Mutating a minibinder against a Ruminococcus zinc finger protein

The target is a CHC2-type zinc finger domain-containing protein from an unclassified Ruminococcus, possibly just one domain of it.

Target sequence: MKDRVDLRDLVRYYGLDVDRGGFACCPFHNERNPSFKVCEDHYHCFGCGAHGDYTDFVEKLYGVSNIEAAKKISYDFGVWLFDSEIVTPFNPYQNENE

Starting binder sequence: SPKLSAKEQNEIFSSLKAVAREAVRIFREKGVGSKEAEEEVEKVIERYEKKLKNPRARAFFRLIIEPLLPKLRRRLRKQQN

Structure prediction before any mutation:
């Protein structure tokens, strides 16, 4: 039953370095200590209070409407999925920042 | 108006994942560009589209799938050559 998208994987795709505890440096305010908690389907920054889901993240990161964020994620995720099914038929559970 | 909920977003993502997996399997087994493969992939797409109850989710799903299929076909053809 692992068909759900993990927000941690999505934010890593967009360039965040999420550690093993689910924390990153927040992309929405200036900080050096990781206060940006990413869970499976939502995030919350303990530093600045930013919070949301998949489209809220991309909306805020790229400064686009929520609908444009949904389009961008759907396309980017689709490209990533198809590449994964073609290029790496054997995947030892590629957790990119293990 | 209102944005898609996180649940609806995940339904779209799950459908894209399922279609990607099935399309790669079908194209590899039956041949990229064969009539049988193309018909079967279209039936898979339609099946998952129907599971999406929100009309906007269906529209997004179709909008995304249409440009992705040519990319998939090109990549699979390169692997065979």

All structures and changes in binding described here are a computational model's predictions, not measurements.

1. The first variant carries F13S, in helix 1 of the binder. The starting design, which serves as the parent, cannot be placed on the target with confidence, so F13 has no known partners. The mutation is predicted to diminish binding. The variant's placement is just as uncertain, so contacts cannot explain the result, though serine gives up a large hydrophobic surface.

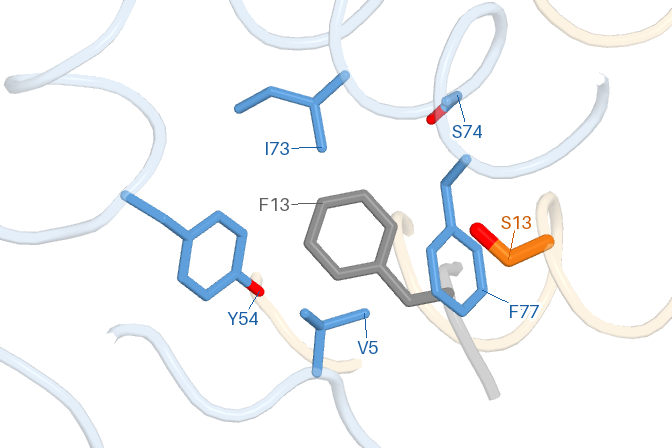
F13S beside target V5, Y54, I73, S74 and F77, with the old side chain in gray, the new one in orange and target residues in blue. These views use one predicted model apiece and draw its polar contacts as dashes; the text follows the consensus of the predictions, so the two can differ.

2. I64F puts an aromatic ring in place of a branched side chain in binder helix 3, where the parent again offers no trustworthy contacts. This variant is less likely to bind, by the model. It also lacks a reliable binding position, which leaves the cause open, and I64 stays.

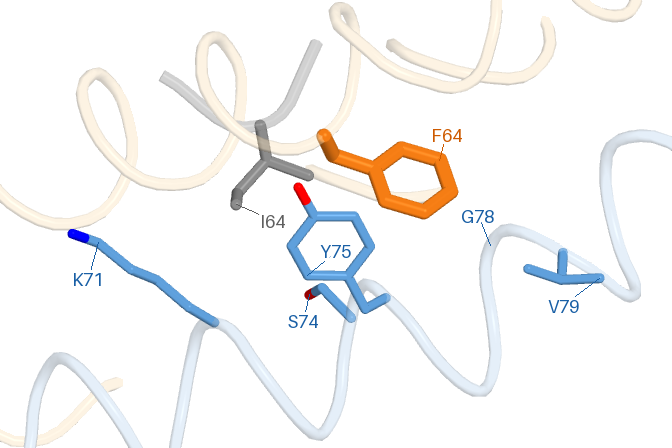
I64F with target K71, S74, Y75, G78 and V79.

3. L63E replaces a helix 3 leucine, whose contacts are likewise unknown, with a negatively charged glutamate. Predicted affinity is much higher. The binder now has a defined position, with E63 lying against target K71 and forming a salt bridge to it. Leucine cannot pair with that positive charge, so the new bridge plausibly helps fix the helix in place. This variant becomes the parent.

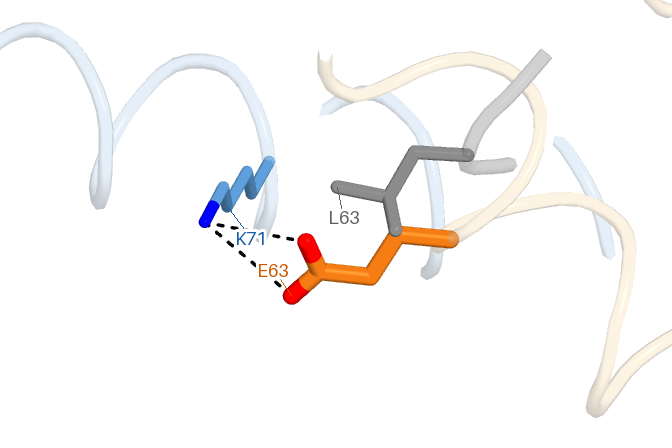
L63E and target K71.

4. Binder F13, in this parent, rests on the hydrophobic target residues V5, I73 and F77, and F13L trades its ring for a smaller aliphatic group. The mutation is predicted to be very damaging. L13 touches target V5 and S74 but no longer reaches I73 or F77, and binder Q9 loses its packing on target Y54. Together with the earlier serine result, this suggests that the patch needs the size and flat face of phenylalanine, which is retained.

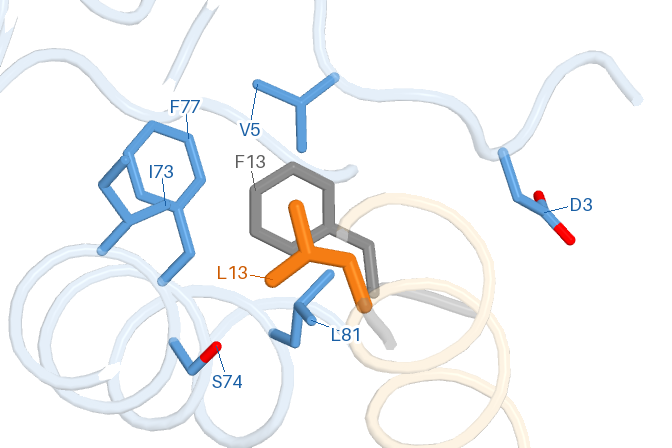
F13L among target D3, V5, I73, S74, F77 and L81.

5. K17W changes a helix 1 lysine that lies against target L81. The variant is predicted to bind more weakly. Tryptophan reaches target V5, F77 and P89 instead, and the whole binder shifts. Binder Q9 gains hydrogen bonds to target D53 and T55, but binder L4 loses its backbone hydrogen bonds to target T55 and N66 and its contact with A70. Fitting the bulky ring seems to cost more at the N-terminal loop than it gains locally, and the parent is unchanged.

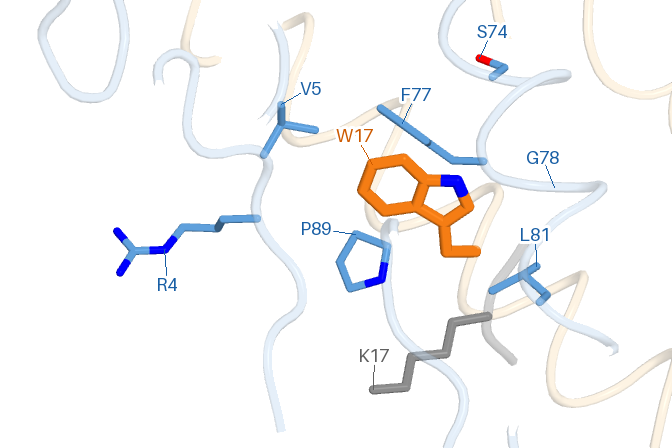
K17W near target R4, V5, S74, F77, G78, L81 and P89.

6. Binder L4 sits in that N-terminal loop, hydrogen bonding through its backbone to target T55 and N66 while its side chain meets A70. L4I moves the side chain's branch point closer to the backbone. This is predicted to boost binding. I4 keeps the hydrogen bonds and the A70 contact, and adds packing against target T55 and I67. Isoleucine is the same size as leucine, so the gain probably comes from a better match in shape. L4I is carried forward.

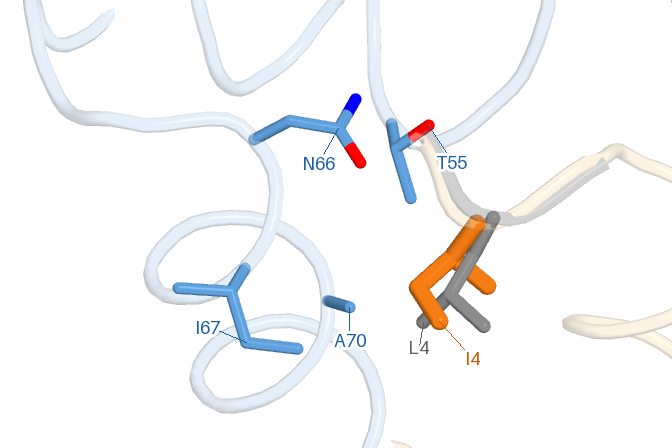
L4I with target T55, N66, I67 and A70.

7. K71E reverses the charge of the binder's own K71, a helix 3 residue that only grazes target Y75 and V79. Predicted affinity is far lower. E71 makes no lasting contact with the target, and losing such faint contacts hardly explains so large a drop. One possibility is repulsion, since this end of the target helix carries the acidic D83 and E85. The binder keeps its lysine.

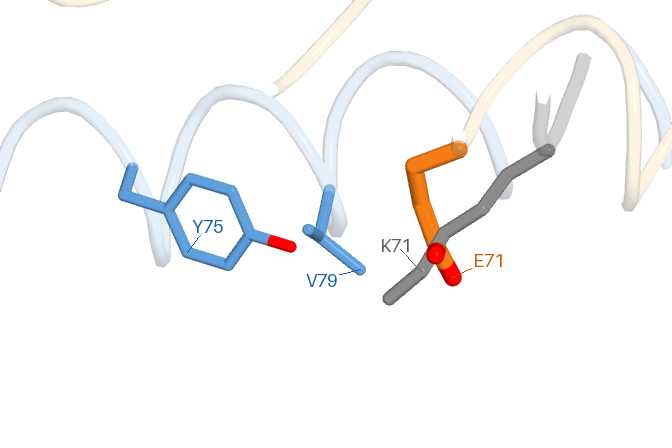
Binder mutation K71E beside target Y75 and V79.

8. I4Y places a large aromatic residue in the binder's loop, where isoleucine contacts target T55, I67 and A70 and makes backbone hydrogen bonds to T55 and N66. By the model, the variant is much less likely to bind. Y4 still meets target N66, I67 and A70 but loses T55 altogether. Binder A6 also comes away from target D53, and binder R56 from target I67. Tyrosine appears too big to let the loop sit as closely as leucine or isoleucine does, so I4 remains.

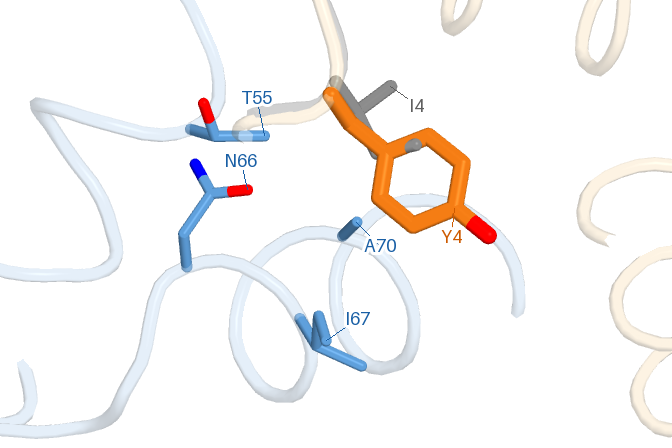
I4Y with target T55, N66, I67 and A70.

9. In helix 1, binder Q9 lies against target Y54 and I73 and hydrogen bonds to S74. Q9N keeps the amide but shortens the side chain by one carbon. The mutation is predicted to diminish binding sharply. The variant can no longer be positioned confidently on the target, so its contacts are unknown. A reasonable guess is that the shorter amide cannot reach S74. Glutamine is kept.

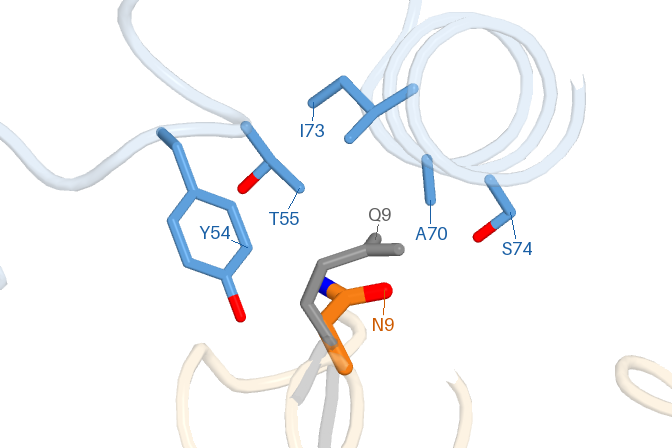
Q9N among target Y54, T55, A70, I73 and S74.

10. S5N swaps one small polar residue for another in the binder's N-terminal loop, where serine just brushes target D53. The change is predicted to be tolerated, with no clear gain or loss. Asparagine makes the same glancing contact, which suggests that this side chain contributes little. The parent stays as it is.

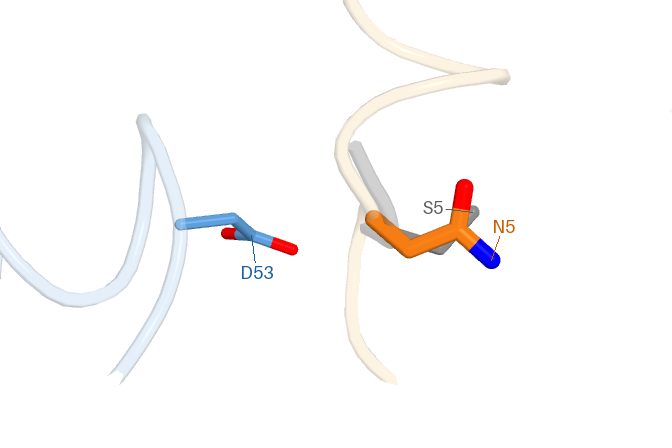
S5N next to target D53.

11. P2Q replaces a proline near the binder's N-terminus that has no persistent contact with the target. Predicted affinity is essentially unchanged. Q2 comes only marginally into contact with target N66, so the position probably lies too far out to matter much. The mutation is not adopted.

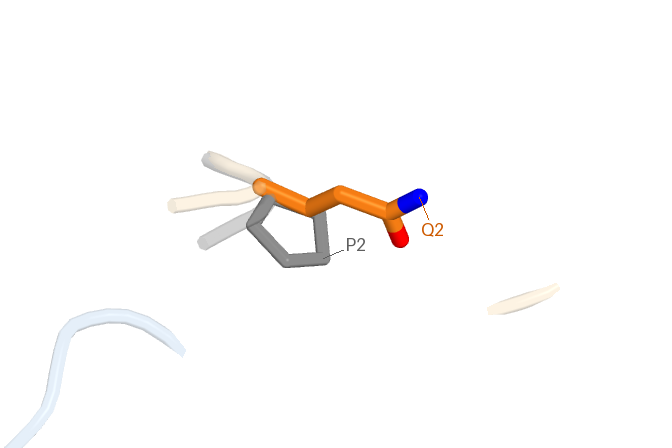
P2Q, with no target residue close enough to be drawn.

12. Binder N10, in helix 1, packs against target R4 and Y54 and hydrogen bonds to Y54 and to the backbone of V5. N10Q lengthens it by one carbon. The variant is predicted to bind about as tightly as the parent. Q10 preserves those interactions and adds packing on target V5, while binder K17 picks up target D3. The amide seems to be what counts here, with some freedom in length. The extra contacts bring no clear benefit, and N10 stays.

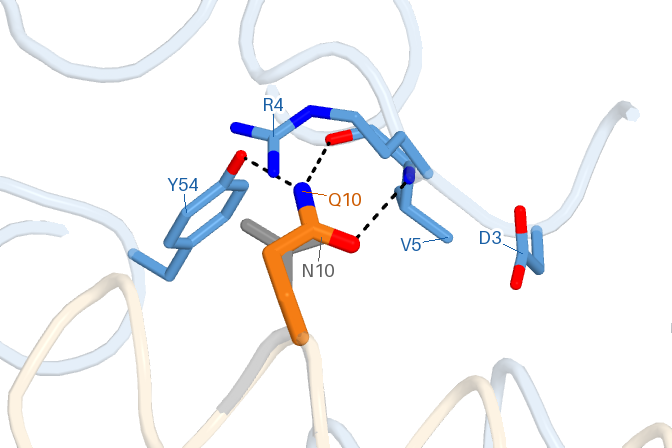
N10Q with target D3, R4, V5 and Y54.

13. Q9L puts a hydrophobic residue in place of the binder glutamine that touches target Y54 and I73 and hydrogen bonds to S74. This mutation is predicted to be damaging. Leucine packs on target Y54 and A70 but cannot hydrogen bond to S74. Nearby, binder I4 loses its hold on target T55, and binder A6 its backbone hydrogen bond to target D53. Taken with Q9N, this suggests that the position needs both a polar tip and enough length to deliver it, so Q9 is retained.

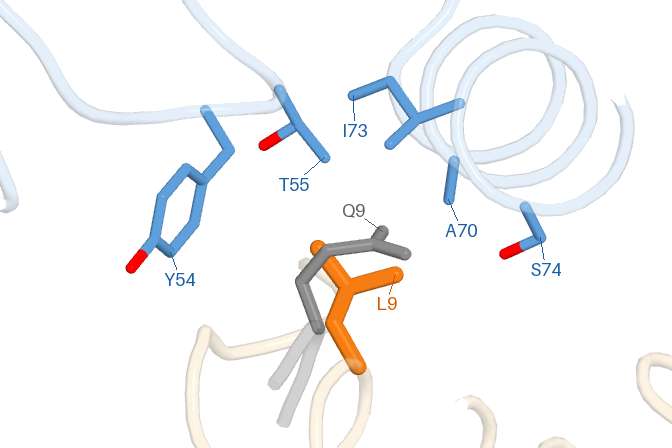
Q9L among target Y54, T55, A70, I73 and S74.

14. Further along helix 1, binder A20 contacts target F82 and E85, and A20L enlarges it. The variant is predicted to bind more tightly. L20 lies against target G78 and F82, and binder K71 and R75 now also pack on F82. In exchange, binder I65 leaves target F82, and binder R21 and V24 lose their packing on target E85. Glycine has no side chain, so leucine probably fills the hollow over G78 and helps the binder settle around the F82 ring. This variant is the new parent.

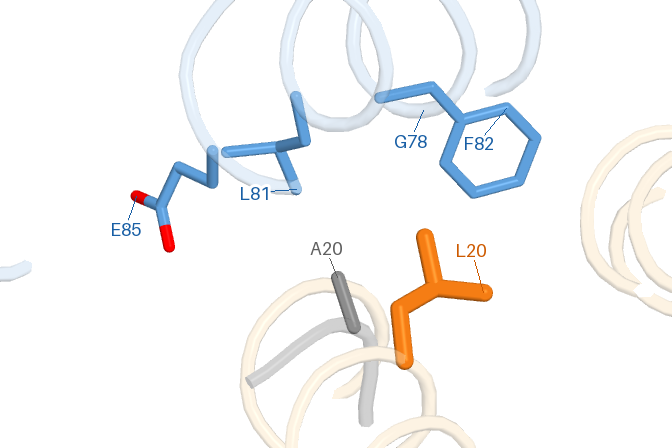
A20L with target G78, L81, F82 and E85.

15. Q9L is now made in the parent containing L20, where binder Q9 touches target Y54 and hydrogen bonds to S74. Predicted affinity is much lower. L9 packs against target Y54, A70 and I73, and binder K17 gains target D3. However, the S74 hydrogen bond is gone, and once again binder I4 lets go of target T55 and binder A6 loses its hydrogen bond to target D53. Added hydrophobic contact apparently cannot replace this polar network, and the glutamine stays.

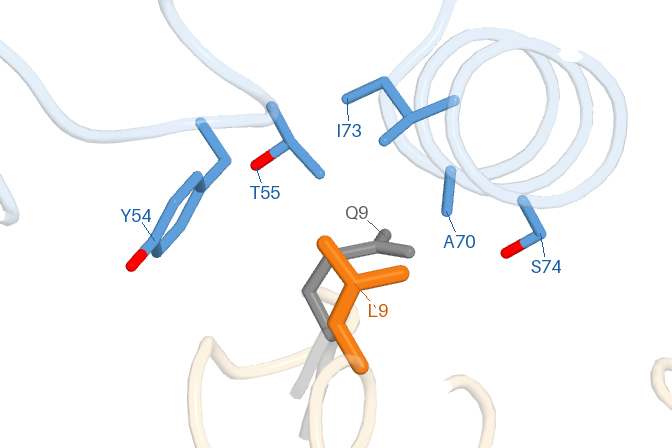
Q9L in the L20 background, with target Y54, T55, A70, I73 and S74.

16. Binder A6, near the start of helix 1, sits against target D53 and Y54, with its backbone hydrogen bonded to D53. A6L enlarges this side chain. The mutation is predicted to diminish binding greatly. L6 touches target D41 and Y54 but loses D53. Binder K3 and Q9 find new hydrogen bonds to target T55, and Q9 also to D53, yet binder I4 loses T55 and Q9 loses target S74. Leucine likely holds the backbone too far from the target and rearranges the neighboring bonds. Alanine is kept.

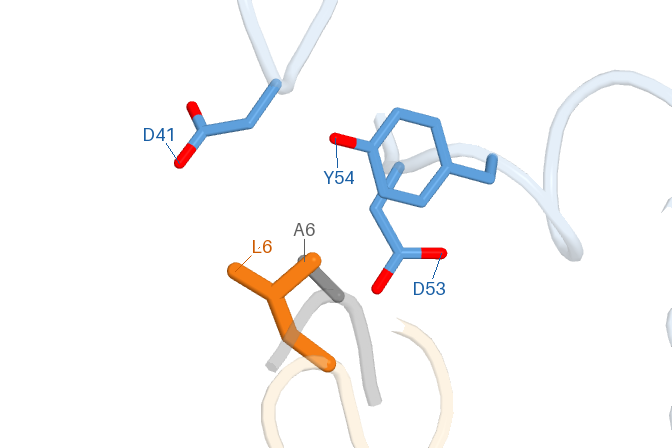
A6L beside target D41, D53 and Y54.

17. N10M removes the binder amide that hydrogen bonds to target Y54 and the V5 backbone while packing on R4 and Y54. The variant is predicted to bind far more weakly. Methionine touches target R4, V5 and Y54, as glutamine did, but without the hydrogen bonds. Binder Q9 gains interactions with target T55, while binder I4 loses its own with T55 and its hydrogen bond to target N66. Since the similarly long glutamine is tolerated, the missing amide is the probable cause. N10 remains.

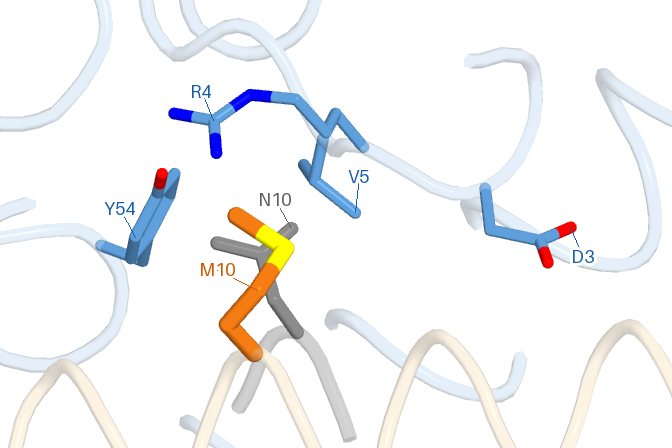
N10M with target D3, R4, V5 and Y54.

18. L72F introduces an aromatic ring in binder helix 3, where leucine rests on target F82. The model finds the variant about as likely to bind as the parent. F72 also contacts target F82, but binder L20 and L68 no longer do. The larger ring may simply take over surface that its neighbors already covered. The parent keeps L72.

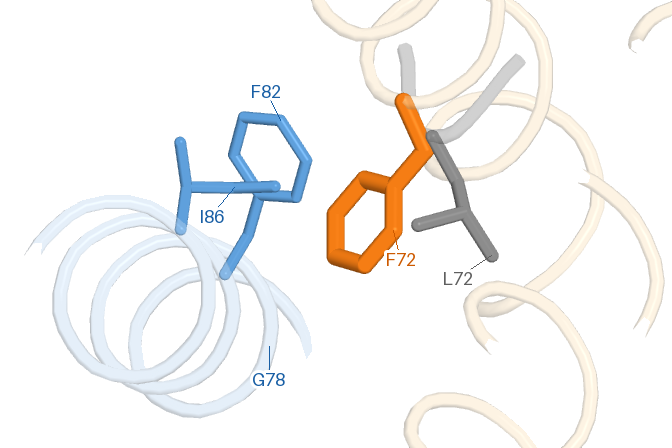
L72F near target G78, F82 and I86.

19. P67M replaces a proline in binder helix 3 that lies against target Y75. The mutation is predicted to be neutral for binding. Methionine packs on the same tyrosine and finds no new partner, so either nonpolar side chain seems adequate. It is not carried forward.

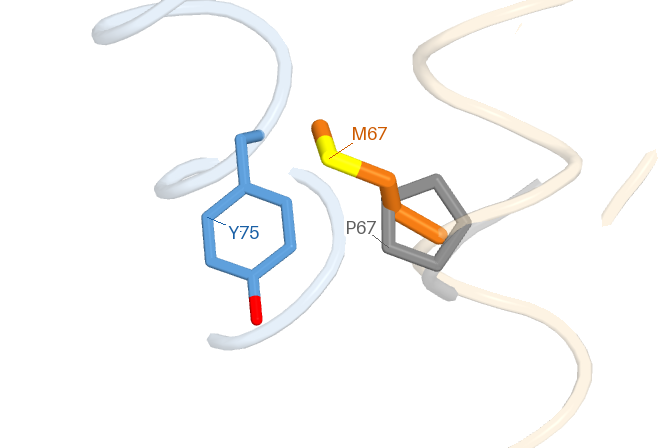
P67M and target Y75.

The best design overall is variant 14, which combines L63E, L4I and A20L. It is predicted to bind far more tightly than the starting design, and its interface is modelled with confidence.

Final binder sequence: SPKISAKEQNEIFSSLKAVLREAVRIFREKGVGSKEAEEEVEKVIERYEKKLKNPRARAFFREIIEPLLPKLRRRLRKQQN

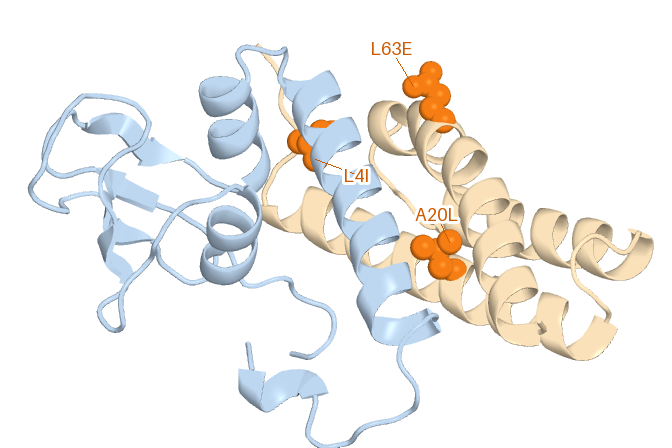
The final complex, with the target in pale blue, the binder in pale orange and the side chains that differ from the start as orange spheres.

Against this target, the predictions favor a close, hydrogen-bonded fit around target D53, Y54, T55 and N66. Binder position 4 does best with a compact, branched isoleucine, and position 6 with a small alanine, each leaving the backbone free to bond to the target. Position 9 favors glutamine, long and polar enough to reach target S74, and position 10 an amide of either length for target Y54 and the V5 backbone.

Along the target's long helix, the predictions favor phenylalanine at binder position 13 for the patch formed by target V5, I73 and F77, and leucine at 20 over target G78 and F82. Glutamate at binder position 63 pairs with target K71, while binder position 71 prefers lysine to glutamate. Binder F60, I64 and L68 extend the packing along this helix. Binder K3, R21 and R75 add salt bridges to acidic target residues, though their contributions are untested. Binder positions 2, 5, 67 and 72 accept the substitutions tried without benefit.

The changes to avoid, by the model, are added bulk at binder positions 4, 6 and 17, and less certainly 64, a smaller residue at 13, a shorter one at 9, hydrophobic replacements at 9 or 10, and a negative charge at 71. New contacts are generally a poor trade when they come with the loss of the backbone hydrogen bonds that hold the binder's N-terminal end to the target.